The starting design is a 76-residue minibinder that rests two helices against a bacterial GCN5-related N-acetyltransferase and lays its C-terminal tail along the target's strands.

Target: MIIAETERLRLRHIELPDANFIYQLYNQPSFIKYIGDRGVHSVKDAETFIQKVQDNYQQYGFWLYLVERKDSNQPIGVNGLIQRDYLDAPDIGFALTTQFCGQGYAKESSLAILQHSKAKGHNHLYAITSPNNHLSEHLLKKLGFQFQRQDYFDNSTSPINLFQLDFGS

Starting binder: SRNRPLTPEEERQKAEAMAILEALQERLAEYAKSGPDGADPNNPFADMSLAELKAELEKVLTFLDEELKVDGAFVN

Predicted complex (target, then binder):
Amino acid sequence: MIIAETERLRLRHIELPDANFIYQLYNQPSFIKYIGDRGVHSVKDAETFIQKVQDNYQQYGFWLYLVERKDSNQPIGVNGLIQRDYLDAPDIGFALTTQFCGQGYAKESSLAILQHSKAKGHNHLYAITSPNNHLSEHLLKKLGFQFQRQDYFDNSTSPINLFQLDFGS
Amino acid sequence: SRNRPLTPEEERQKAEAMAILEALQERLAEYAKSGPDGADPNNPFADMSLAELKAELEKVLTFLDEELKVDGAFVN
Repeated sequence: MIIAETERLRLRHIELPDANFIYQLYNQPSFIKYIGDRGVHSVKDAETFIQKVQDNYQQYGFWLYLVERKDSNQPIGVNGLIQRDYLDAPDIGFALTTQFCGQGYAKESSLAILQHSKAKGHNHLYAITSPNNHLSEHLLKKLGFQFQRQDYFDNSTSPINLFQLDFGS
Repeated sequence: SRNRPLTPEEERQKAEAMAILEALQERLAEYAKSGPDGADPNNPFADMSLAELKAELEKVLTFLDEELKVDGAFVN
């Protein structure tokens, strides 16, 4: 199911045939560094992950979407919305494969996700980053997110940064 | 616009800016953990105040974004 199209990109539901791509994406060194290990250590783990994403589409009407190039149908990453137990609204999340970083795709796909969220009736969004993720925080600020606070959602000594975007009226 | 590959000079500028960014990130992480006195003396930003570190960070991020169209691609 196609959620949005942009100048260069298509955002769609993640499906089981995407499992090898998800496995590779979730094990990139940059993914581990900035997002962390999500436990996708095999293609079979990726299939289980995708089934949970599909369950979340049914439960919430949104989750992570596959980002692909329109011209080639090549997958380049994920972008979407996540609902966390401790937040009163979704947060945006995204990751691109290394070869597609630095070409404006993160901004392009995120603008589509902001429109998608507004169309679903959300009044605001969050974003969560690690403190050393300055390039991504810079993009979030350009998208209109404002820093709110540091928080500790586990018992670690490493905080996360919480950002918020209000859609206004 | 940014629909073209970087030139060799732009690749060199990107590599230099990314190295500056990495050194600033290391210093800011040290500062958060140990304050102003915990610096690695080999870090080129060891003697900067927190306000100076944040200003240099903004400069390099702005350069990467505006001159080279490099943005971040990893949010939780």

The binder's M18, L21, Q25, L57, L61 and D65 together cover the target helix bearing H134, L135, H138 and K142. In the tail, A73, V75 and N76 form backbone hydrogen bonds with the target's L96, F94 and I128, while F74 sits among mostly hydrophobic side chains. None of these binders has been made or tested, so every structure and outcome is a prediction. Substitutions always refer to the binder.

The model suggests that R2K with Q25L leaves affinity far lower than before. Binder R2 only grazes target Q103, but Q25 hydrogen-bonds to the target's H134 and N132 backbone. Leucine's side chain cannot do that, which may be why no reliable pose emerges, though neither substitution is tested alone.

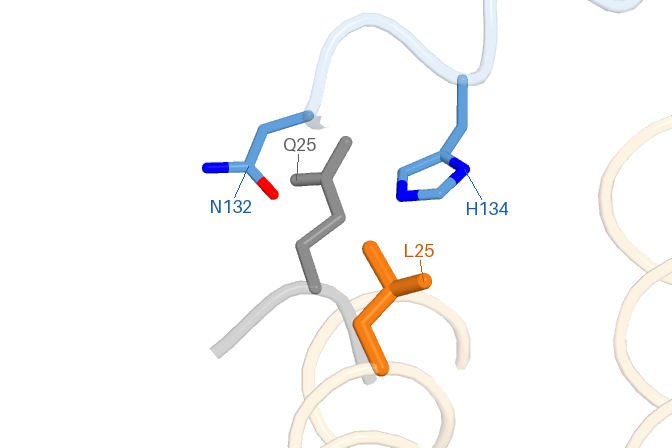
Q25L beside target N132 and H134, with the old side chain gray, the new one orange and target residues blue. The close-ups each come from a single predicted structure, whose polar contacts are dashed; the text follows the consensus of the predictions, so the two can differ.

Where K69T, G72Y, A73F and F74S are made, predicted affinity drops sharply. The binder no longer docks convincingly. Plausibly, two new rings crowd a closely fitted backbone while serine vacates the space F74 fills among the target's F31, Y34, I35 and L96.

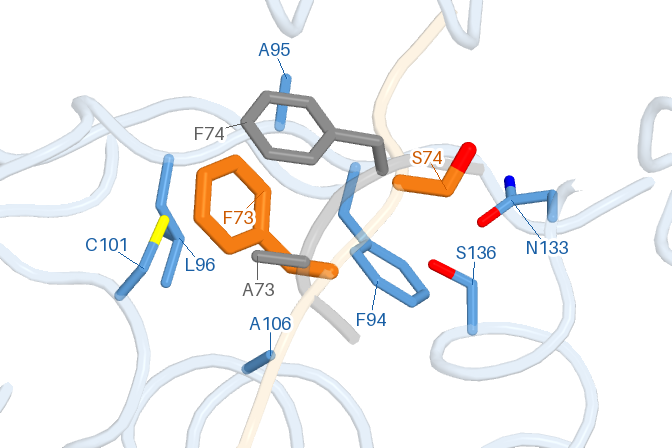
F74S and A73F laid onto the earlier pose, near target F94, A95 and L96.

Our model estimates that N3R with N76Q leaves binding about unchanged. Binder Q76 keeps the backbone bond to target I128 and adds contact with I35 and R84, while R3 finds no lasting partner. The starting design remains the current lead.

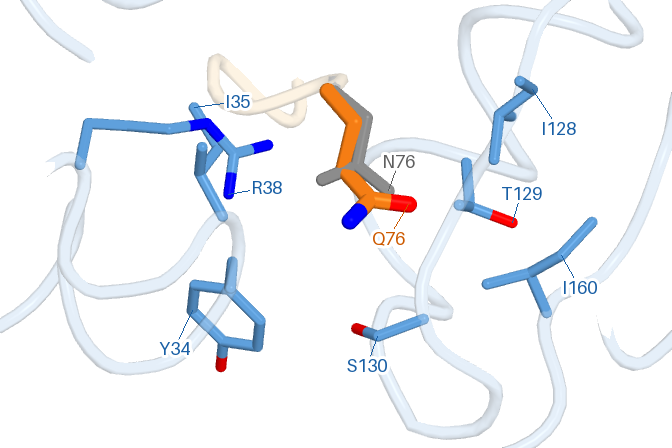
N76Q near target Y34, I35 and I128.

Should the binder carry Q25E, K33Q, V70N and V75F, its affinity is expected to fall steeply. Binder V75 fits against target F94, T129 and L140, where a phenyl ring may be too large. With several substitutions and no dependable pose, that is only a guess.

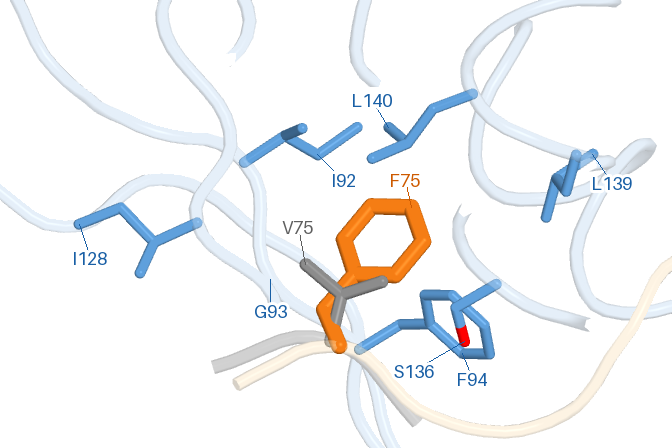
V75F among target F94, I128 and L140.

The L61F, F74L variant behaves in the model as a severely compromised binder. Its placement becomes uncertain. Both positions stay hydrophobic, so shape may be the issue, either where binder L61 meets target H134, L135 and H138 or in the pocket around binder F74.

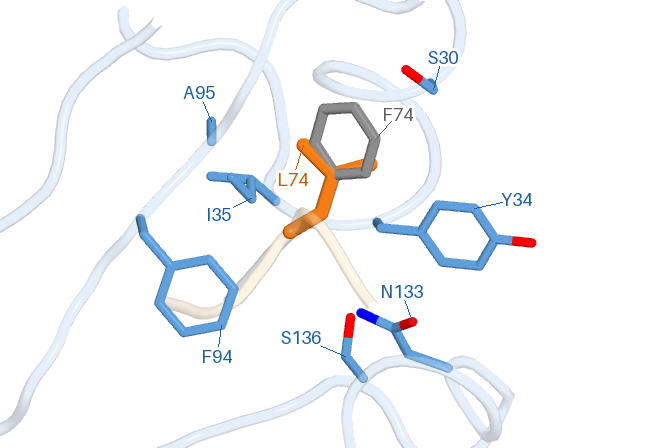
F74L near target Y34, I35 and A95.

In the F74W variant, predicted recognition of the target is poorer. The indole gains hydrogen bonds to the target's S30 and L96 backbone but loses packing against F31 and L96, and binder L21 leaves target L135. I infer that phenylalanine's fit is worth more than the added polar contacts.

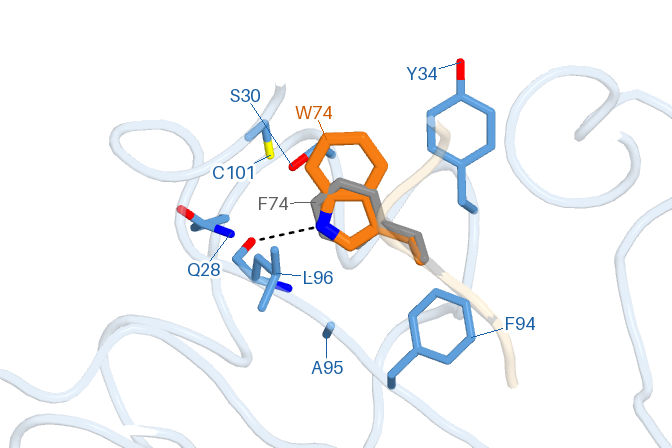
F74W near target S30, Y34 and L96.

The model suggests that D65E lowers affinity. Binder D65 hydrogen-bonds to target H138 and forms a salt bridge with K142, whereas glutamate merely leans on H138. The charge is the same, so the extra methylene probably misplaces the carboxylate.

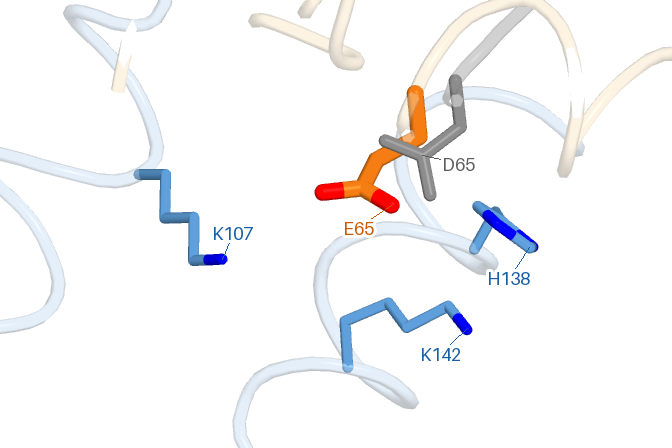
D65E beside target H138 and K142.

Where K69R, A73K, F74Y and V75A are made, computed affinity plunges. No trustworthy pose remains. Lysine adds bulk and charge near target L96, tyrosine brings a hydroxyl into a largely nonpolar pocket, and alanine offers less surface to target F94 and L140. Any of these could contribute.

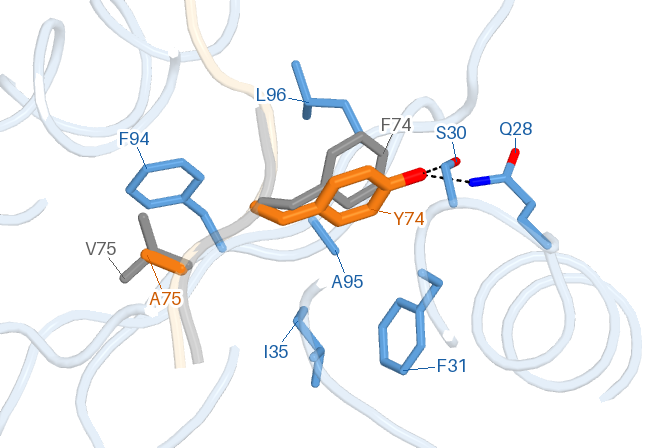
F74Y and V75A near target F31, I35 and F94.

Our model estimates that A73G with F74D greatly diminishes binding. The binder finds no settled position. Glycine probably loosens the segment paired with target L96, and aspartate would be costly to bury where the phenyl ring sits.

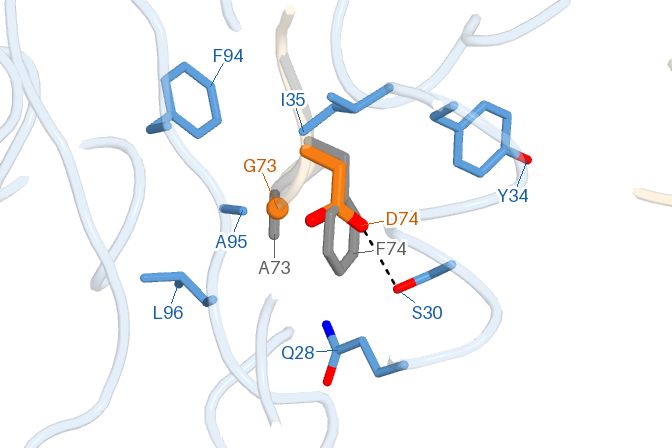
F74D and A73G near target Y34, I35 and L96.

Should the binder carry N3R, D47G, T62V and D71E, its affinity is predicted to rise. Binder D71 only skims the target, but E71 reaches G104, A106 and L139 and hydrogen-bonds to the backbone of A106 and K107. That is the start of a helix, where free amide groups welcome a carboxylate.

Binder R3 now engages target G102 and Q103, S1 bonds to target R8, and V70 meets target L135. Binder G47 stays clear of the target and V62 hardly reaches it. E71 is an appealing explanation but is not isolated, and all four substitutions enter the current lead.

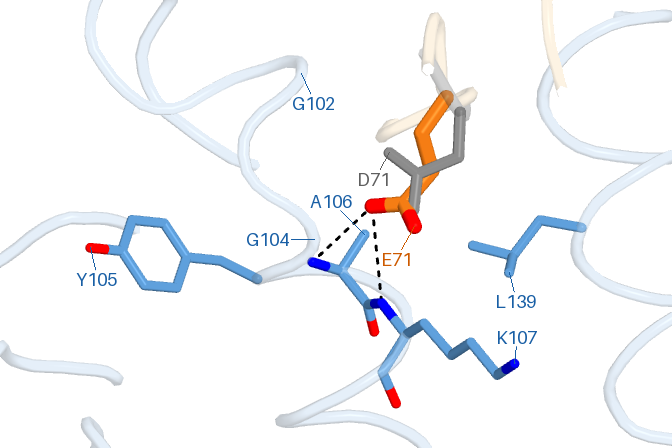
D71E near target G104, A106, K107 and L139.

The R3I, D65S variant is modelled as a weaker binder than the current lead. Isoleucine loses the hydrogen bond to target G102, serine keeps the one to H138 but gives up K142, and binder S1 releases target R8. Binder E66 takes over the salt bridge and L64 meets target L135, apparently without making up the difference.

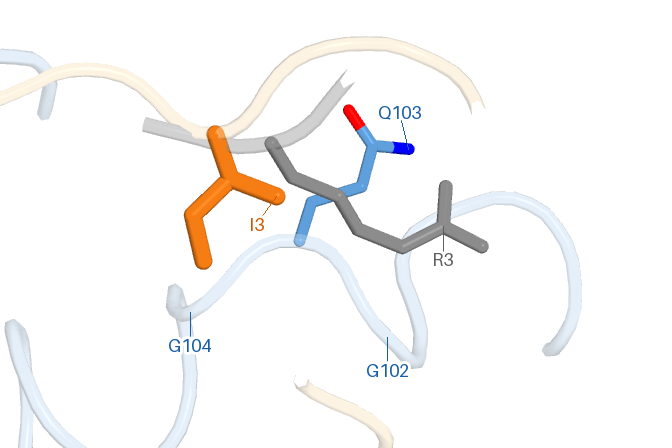
R3I beside target G102, Q103 and G104.

In the L28Y variant, computed recognition is poorer. Neither side chain makes sustained contact with the target, and the only loss is the distant bond between binder S1 and target R8. The contacts do not really explain this result.

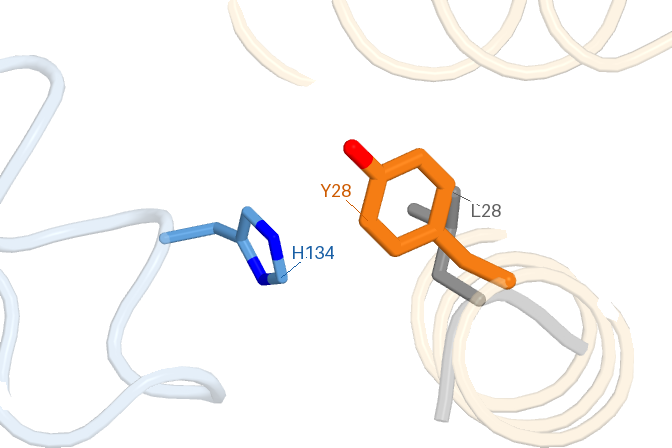
L28Y with target H134.

The model suggests that Q25S with N76Q leaves affinity higher than before. Binder S25 keeps the hydrogen bond to target H134 while dropping N132, and Q76 preserves the pairing with target I128. Binder L21 now also reaches H134, and E22 forms a salt bridge with target K33.

The smaller serine may let the helix settle closer. N76Q made no evident difference in its earlier pairing, which hints at Q25S without proving it. Both join the current lead.

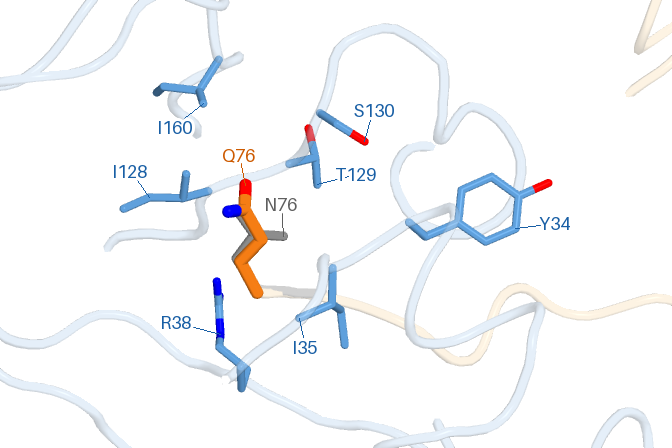
N76Q near target I35, I128 and T129.

Where L21A and Q76I are made, predicted affinity falls a long way. Binder A21 no longer reaches target H134 or L135. Binder I76 trades the backbone pairing with target I128 for contact with F31, I35, G93 and F94, and binder F74 loses target L96. Both helix and tail seem to suffer, so the blame cannot be divided.

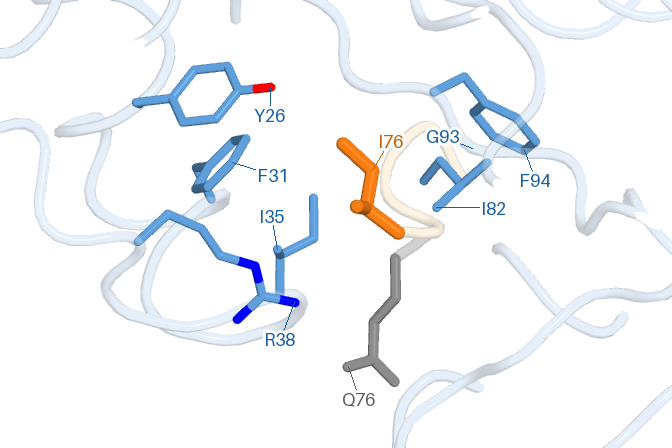
Q76I near target F31, I35, G93 and F94.

Our model estimates that E22N, L57F, L64P and D65N together weaken binding drastically. There is no credible pose to inspect. The asparagines remove the charges paired with target K33 and K142, phenylalanine adds bulk by target H134, and proline likely disrupts the binder's second helix.

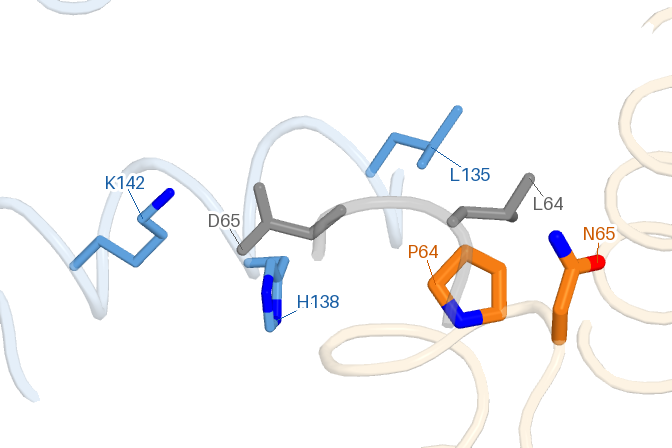
D65N and L64P laid onto the earlier pose, near target L135, H138 and K142.

Should the binder carry F74L and V75E, its affinity is expected to collapse. Docking again becomes unreliable. The aromatic ring is gone, and a carboxylate replaces the valine beside target F94 and L140, probably a poor exchange in such nonpolar surroundings.

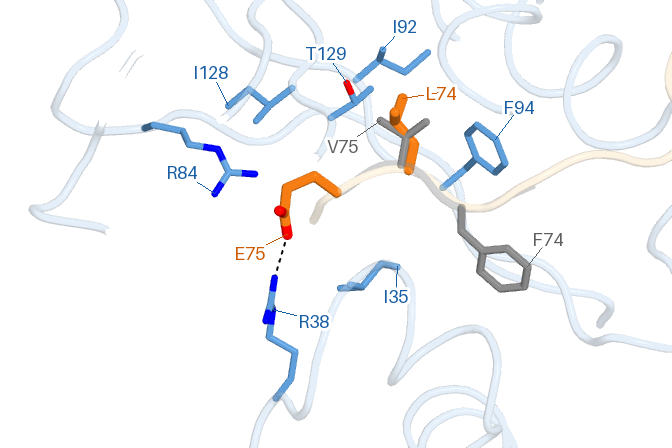
F74L and V75E near target I35, F94 and T129.

Variant G72E comes out of the model as a poorer binder. Glutamate touches target L135 and binder A73 gains target F94, but binder V70 loses L135 and E71 loses its packing against target G104 and A106. Making room for a side chain here seems to displace its neighbours.

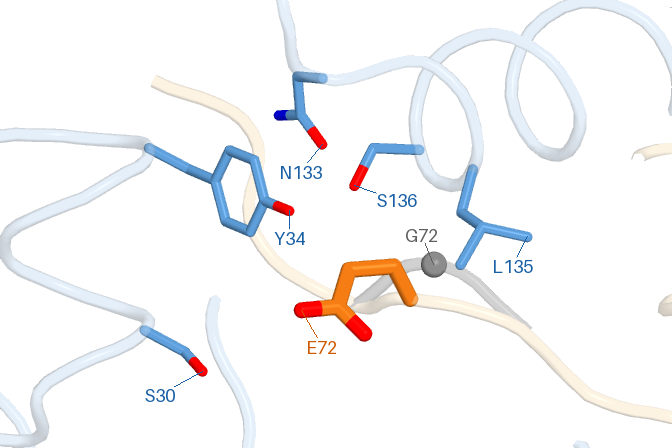
G72E near target N133, L135 and S136.

In the K69G variant, predicted recognition is better. Lysine and glycine alike only brush target G102, so direct contacts offer no explanation. Glycine may help the loop turn into its site. This substitution is kept.

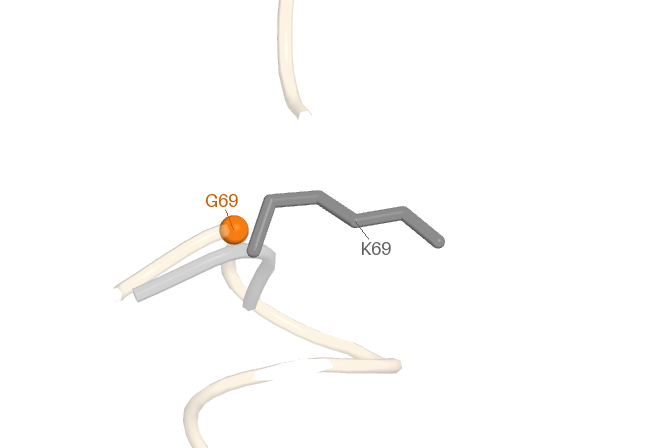
K69G, with no target residue close enough to be drawn.

That variant is the best overall, predicted to bind far better than the start and with a confidently modelled interface. It carries N3R, Q25S, D47G, T62V, K69G, D71E and N76Q.

Final binder: SRRRPLTPEEERQKAEAMAILEALSERLAEYAKSGPDGADPNNPFAGMSLAELKAELEKVLVFLDEELGVEGAFVQ

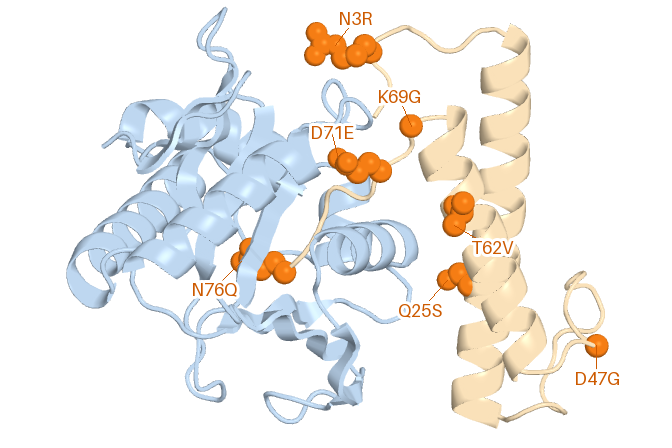
The final complex, with the target pale blue, the binder pale orange and side chains that differ from the start as orange spheres.

For this target, the predictions favor a tail that pairs its backbone with the target's F94 and L96. On the binder, that means glycine at 69 and 72, a small alanine at 73, phenylalanine at 74, and valine at 75 against target L140. Glutamate at 71 appears to suit the helix start at target A106. Every variant replacing binder residues 72 to 75 fares worse, although only G72E and F74W are tested alone.

On the binder's helices, the predictions favor keeping M18, L21, L57 and L61 as a hydrophobic face over target H134 and L135. They also favor a small hydrogen-bonding residue at 25 for target H134, an acid at 22 for target K33, and specifically aspartate at 65 for target H138 and K142. Binder R3 and Q76 are less certain: in the final model R3 lies near the like charge of target R8, and Q76 shows no persistent contact. The changes to avoid are extra bulk or charge at binder positions 72 to 75, a shorter side chain at 21, tyrosine at 28 and proline in the second helix.